The target, NifT from Azotobacter vinelandii: MPSVMIRRNDEGQLTFYIAKKDQEEIVVSLEHDSPELWGGEVTLGDGSTYFIEPIPQPKLPITVRAKRAGEA

The starting design, a 75-residue minibinder: NQEEEYEEEAEEQVMLIANDLATIIVKRIERILGIRLSSRGRRRLKKIIRRILHRILVRTLHPILKRIIAAARNQ

Predicted structure:
Amino acid sequence: MPSVMIRRNDEGQLTFYIAKKDQEEIVVSLEHDSPELWGGEVTLGDGSTYFIEPIPQPKLPITVRAKRAGEA
Amino acid sequence: NQEEEYEEEAEEQVMLIANDLATIIVKRIERILGIRLSSRGRRRLKKIIRRILHRILVRTLHPILKRIIAAARNQ
């Protein structure tokens, strides 16, 4: 499972940096996005999807492990 | 094998560090020049800087990180 860094950019969008690929994308959807539960299925601007284990909403930026959920 | 795992972990950390530093450097460049890049311009500049930093850090920081990781995993 690749390490990813998730941060909020100056425009208020979530970004998703995949270290192993040297690839940074905008998050277009996130399954859970509440103070109590944040994460789950992540859809990126290039159409790819990842899964991050849901956690209580963290302070950004964070580094987590992600699993590729499907192929684009 | 264990050595390959430490090598890969160090490389991941180098990439993460390069990405974080590139964000900082782009913000610093905007401040120094008194400009605000477009969202696209900022992403393009960040990508250039990240790749420069990666090349430098692979030769310098990567061997150090590999040793630190190996020491931490053997305690």

The site lay mainly on the strands of NifT, where Met5, Tyr17 and Thr63 formed a packing surface with the helical Ala19. Around them the target presented Ser3, the basic Arg7, Lys20 and Arg65, and the acidic Asp10, Glu11, Asp22 and Glu24. Two binder helices faced this surface. All structures and binding effects described here were computed rather than measured.

Round 1 combined T23D and S39Y. Thr23, in the binder's first helix, lay against target Arg7, while Ser39, in the second, grazed target Glu11. The calculation probably disfavored the pair. Asp23 formed a salt bridge with target Arg7 and Tyr39 reached target Ile26, but binder Glu30 came near target Asp10, and that repulsion may have offset the gains.

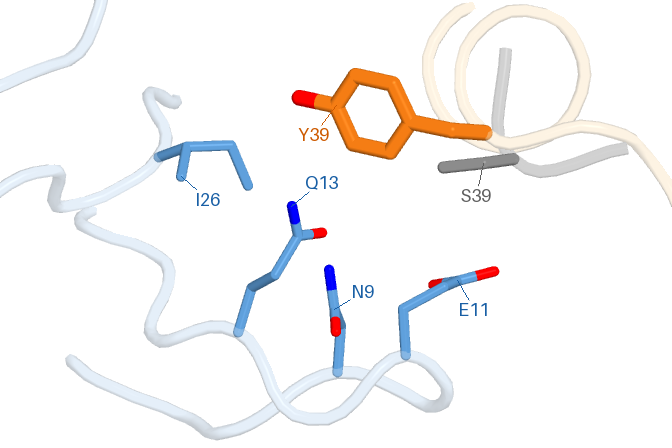
S39Y near target Glu11 and Ile26, with the old side chain gray, the new one orange and target residues blue. The close-ups each come from a single predicted structure, whose polar contacts are dashed; only those that persist from model to model count as bonds in the text.

Round 2 tried N19I in the first helix, where Asn19 rested on target Tyr17. The mutant was predicted to bind more weakly. It could not be placed reliably on the target, so no contacts explained the result, and the starting sequence remained the working design.

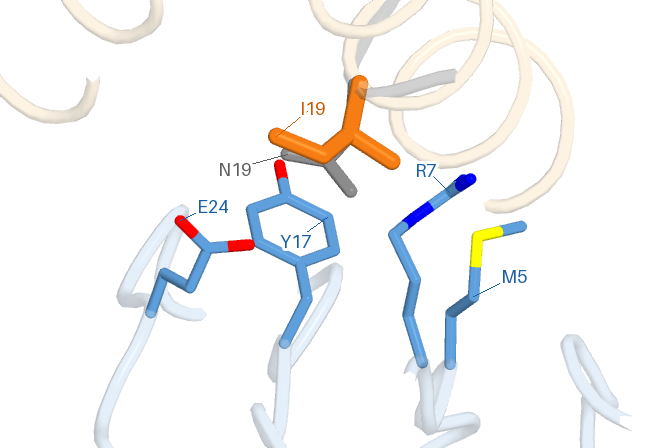
N19I with target Met5, Arg7, Tyr17 and Glu24.

Round 3 replaced the same asparagine through N19Y. This was predicted to improve binding and became the working design. Tyr19 packed against target Met5, Arg7, Tyr17 and Glu24 and hydrogen-bonded to the last, suggesting that a ring with a polar edge suited this partly charged surface.

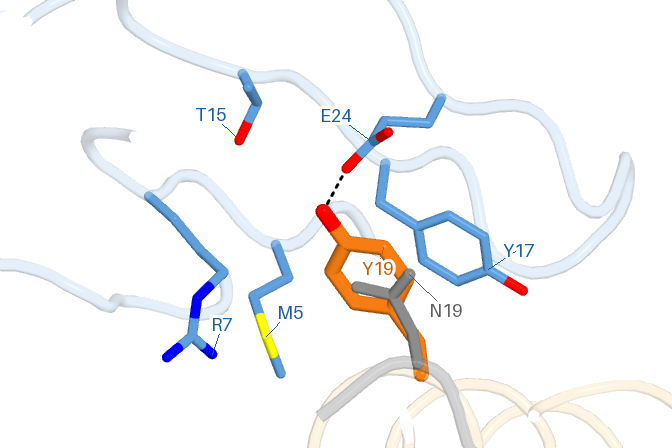
N19Y with target Met5, Arg7, Tyr17 and Glu24.

In round 4, Y19V exchanged that broadly contacting ring for a small, branched side chain. Predicted binding was far weaker. Val19 touched target Met5 and Tyr17 but missed Arg7 and Glu24. Like isoleucine, valine has no side-chain hydrogen bonding and branches close to the backbone, and either feature may have fitted poorly here.

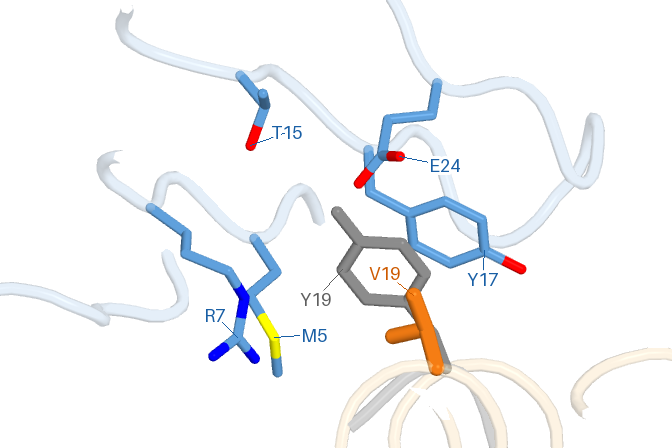
Y19V with target Met5, Arg7, Tyr17 and Glu24.

Round 5 paired Y19H, at the same tyrosine, with K46R in the second helix, where Lys46 formed a salt bridge to target Glu24. Predicted binding was about the same, and neither mutation was kept. His19 contacted only target Met5 and Tyr17, while Arg46 preserved the bridge. New salt bridges from binder Lys27 and Arg50 to target Asp10 and Glu24, respectively, may have compensated for the smaller ring.

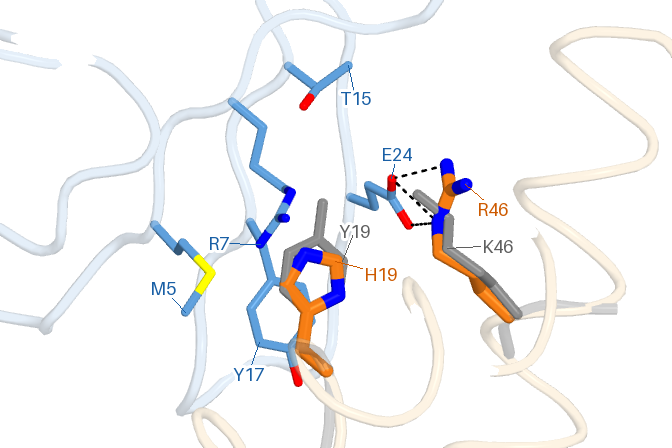
Y19H and K46R with target Met5, Tyr17 and Glu24.

Round 6 introduced R50W. Binder Arg50 lay against target Tyr17 and held target Asp22 through a salt bridge and a backbone hydrogen bond. The calculation strongly disfavored the mutation. No dependable model of the complex emerged, although a bulky, neutral indole could not have retained the salt bridge.

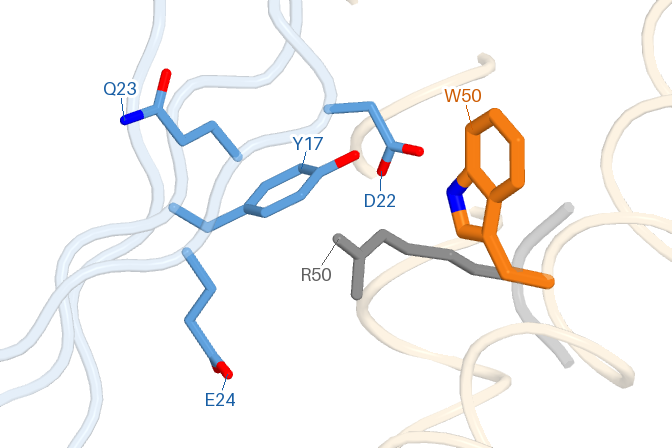
R50W with target Tyr17, Asp22 and Glu24.

Round 7 combined Y19H with D20S. Binder Tyr19 hydrogen-bonded to target Glu24, and its neighbor Asp20 touched target Met5 and paired with target Arg7. Together the mutations were predicted to weaken binding slightly. His19 packed against target Met5, Tyr17 and Glu24, while Ser20 made only glancing contact. New salt bridges to target Asp10 perhaps softened the loss of both polar interactions.

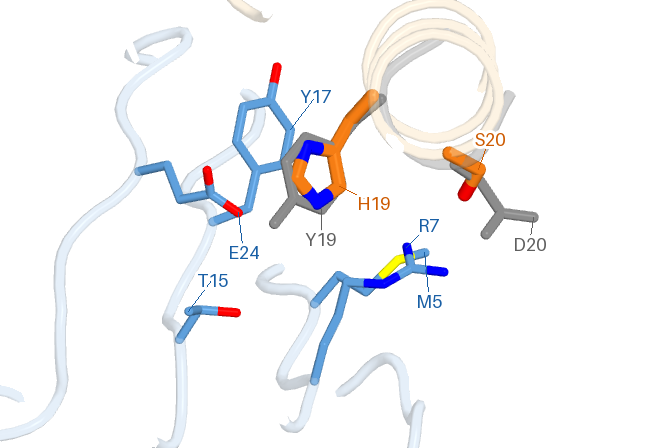
Y19H and D20S with target Met5, Arg7, Tyr17 and Glu24.

In round 8, L16W enlarged the first-helix leucine that sat on target Tyr17, Ala19 and Thr63. It was predicted to impair binding severely. Trp16 additionally reached target Ser3, Val4 and Met5, but binder Glu12 lost its hydrogen bonds to target Ser3. The indole seemed to have gained packing by displacing a polar anchor.

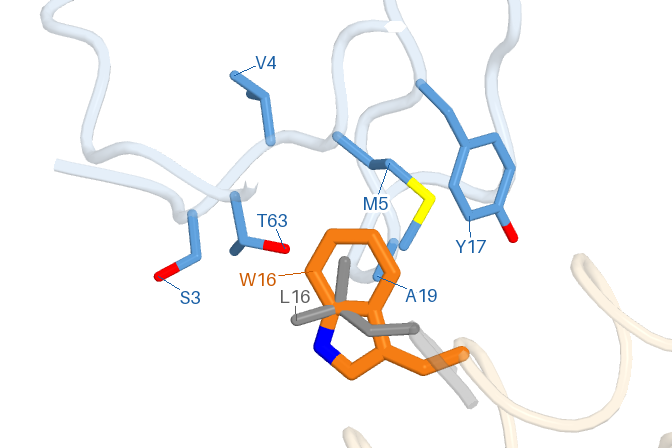
L16W with target Ser3, Met5, Tyr17, Ala19 and Thr63.

Round 9 tested D20S alone, removing the carboxylate that paired with target Arg7. Predicted binding changed little, and Asp20 stayed. Ser20 merely brushed target Met5, but binder Arg36 and Arg42 formed salt bridges to target Asp10, possibly making up the difference.

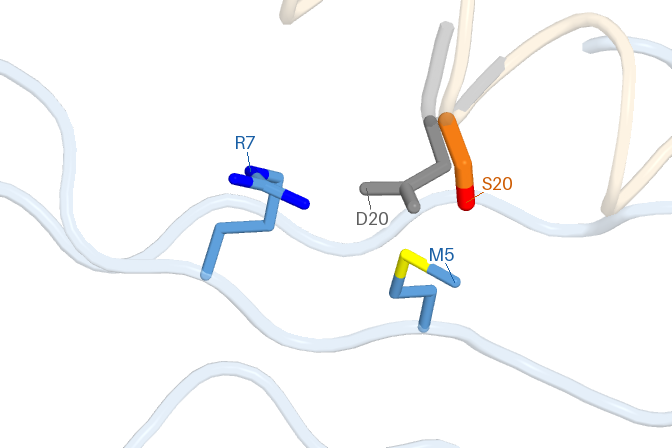
D20S with target Met5 and Arg7.

Round 10 joined Y19H to T23I, changing two binder residues that both touched target Arg7. The pair was disfavored by the calculation. His19 retained the hydrogen bond to target Glu24, and Ile23 still lay on target Arg7. Position 19 lost contact with target Met5, and binder Arg50 lost its hydrogen bond to the target backbone, but neither loss clearly explained the result.

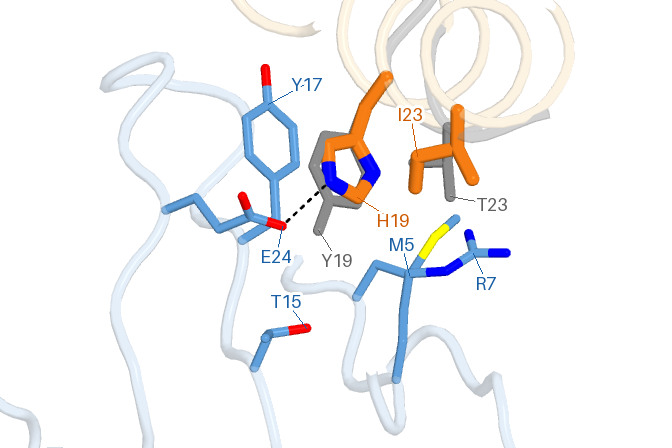
Y19H and T23I with target Met5, Arg7, Tyr17 and Glu24.

Round 11 combined T23I and K46R, at the threonine on target Arg7 and the lysine paired with target Glu24. This variant was predicted to bind more tightly and became the working design. Both contacts persisted, and binder Arg43 gained a hydrogen bond to the backbone of target Glu24. Isoleucine may have better covered the aliphatic stem of target Arg7, and a guanidinium may have held the carboxylate better, but this round did not separate the effects.

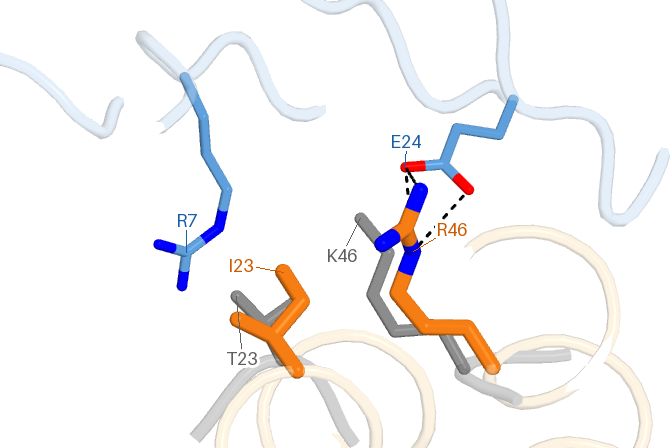
T23I and K46R with target Arg7 and Glu24.

Round 12 made R46N and K47R. Binder Arg46 bridged to target Glu24, whereas Lys47 scarcely reached target Asp22. The calculation found little difference, and the working design stood. Neither new side chain kept steady contact, but binder Arg43 and Arg51 paired with target Glu24 and Asp22, respectively. Neighboring basic residues could apparently cover for one another.

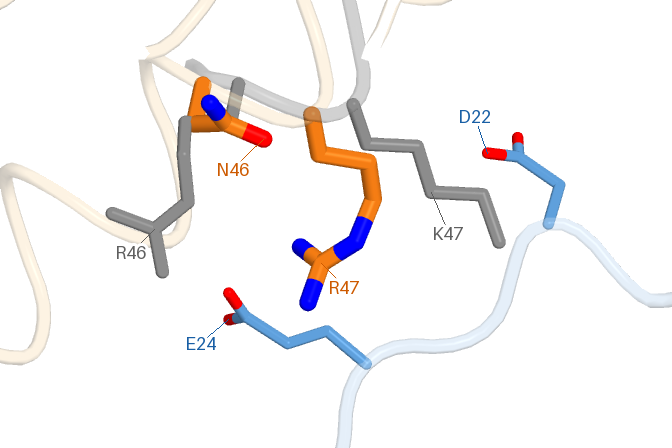
R46N and K47R with target Asp22 and Glu24.

In round 13, D20M and R46K replaced salt-bridge partners of target Arg7 and Glu24. Weaker binding was predicted. Met20 rested on target Met5, and Lys46 kept its bridge but approached target Arg7. That arginine had lost an acidic partner and gained a positive neighbor, a plausible cost of the combination.

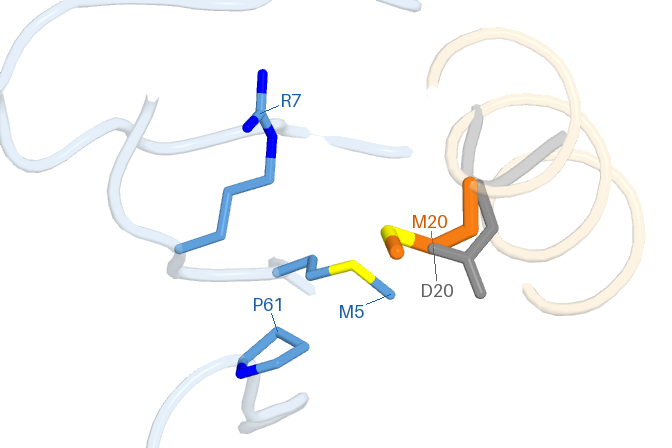
D20M with target Met5, Arg7 and Pro61.

Round 14 applied Y19H alone to the design carrying Ile23 and Arg46, in which Tyr19 still touched target Met5, Arg7, Tyr17 and Glu24. The mutation was predicted to strengthen binding and was carried forward. His19 packed only against target Tyr17 and Glu24, but binder Lys47 gained a hydrogen bond to the backbone of target Asp22, and binder Glu12 reached target Ala19. The smaller ring may have let the helices settle differently. Since rounds 5 and 10 had shown no gain, the benefit appeared to need both Ile23 and Arg46.

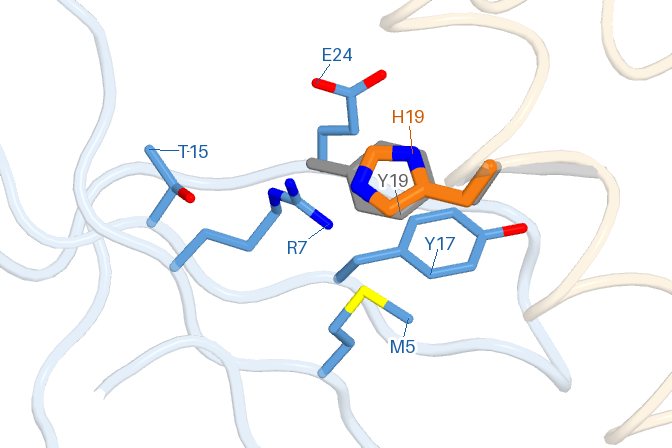
Y19H with target Met5, Arg7, Tyr17 and Glu24.

Round 15 combined D20S and V58S. Binder Asp20 contacted target Met5 and Arg7, while Val58, in the second helix, had no lasting target contact. The mutations were predicted to impair binding. Ser20 lost the salt bridge, binder His19 slipped off target Glu24, and Ser58 remained unengaged. The missing bridge may have mattered more than in round 9, or Ser58 may have disturbed the binder's fold.

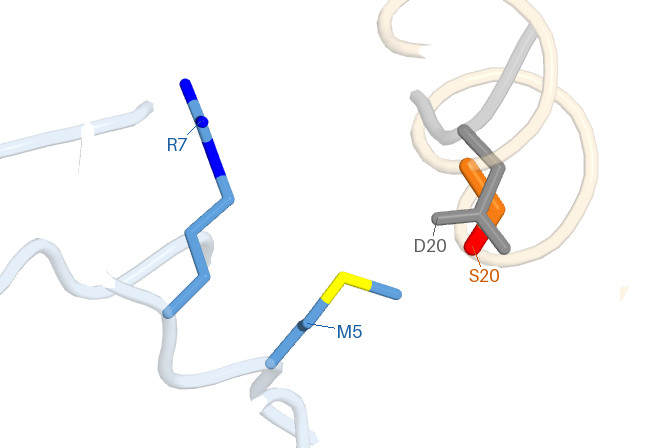
D20S with target Met5 and Arg7.

Round 16 tried R28L at a first-helix arginine that did not consistently touch NifT. Predicted binding was essentially unchanged, and the mutation was not retained. Leu28 made no steady contact either, as expected for a position outside the interface.

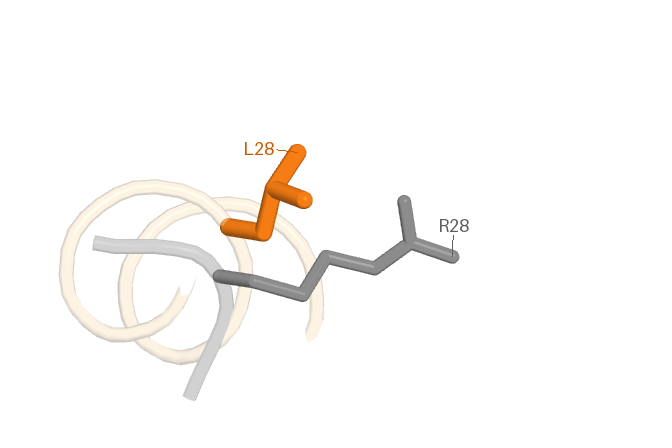
R28L, with no target residue close enough to be drawn.

Round 17 made K47H, where Lys47 now held target Asp22 by a salt bridge and a backbone hydrogen bond. The mutant was predicted to bind more weakly. His47 only grazed that aspartate, probably because histidine is shorter and mostly uncharged.

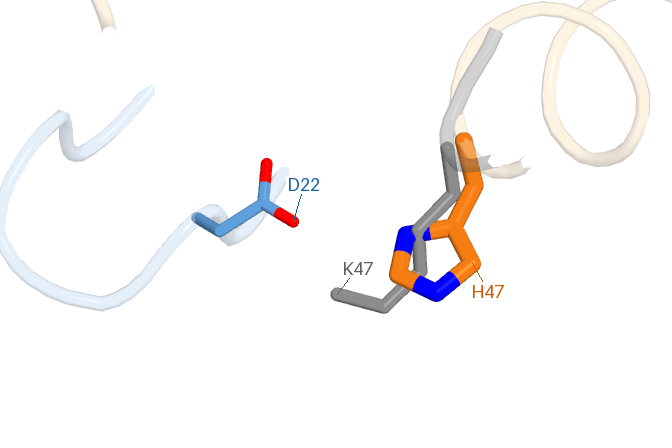
K47H with target Asp22.

The best design was therefore that of round 14, which carried N19H, T23I and K46R and was predicted to bind far more tightly than the start.

Its sequence: NQEEEYEEEAEEQVMLIAHDLAIIIVKRIERILGIRLSSRGRRRLRKIIRRILHRILVRTLHPILKRIIAAARNQ

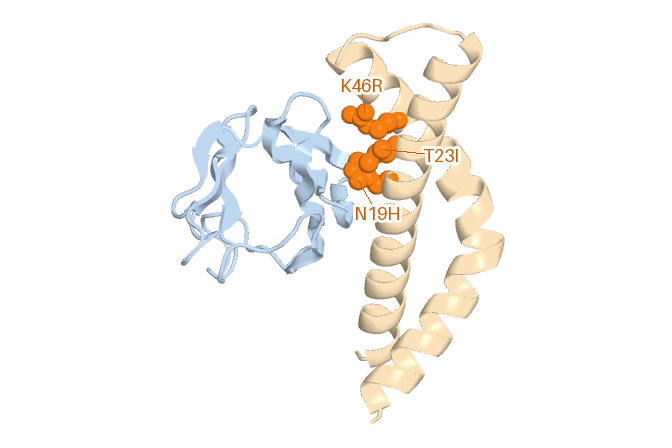
The final complex, with the target pale blue, the binder pale orange and side chains that differ from the start as orange spheres.

Against NifT, the predictions favored a first helix that mixed moderate packing with polar anchors: Glu12 at target Ser3, Lys20 and Arg65, Met15 and Leu16 around target Ala19, and Asp20 and Ile23 at target Arg7. At binder position 19 they favored a polar aromatic ring against target Tyr17, with histidine surpassing tyrosine only alongside both Ile23 and Arg46. On the second helix they favored long, basic side chains at 46, 47 and 50, facing target Asp22 and Glu24, although neighbors could apparently compensate at 46. They disfavored tryptophan at 16 or 50, valine or isoleucine at 19, and histidine at 47. Replacing binder Asp20 was at best neutral in the calculation.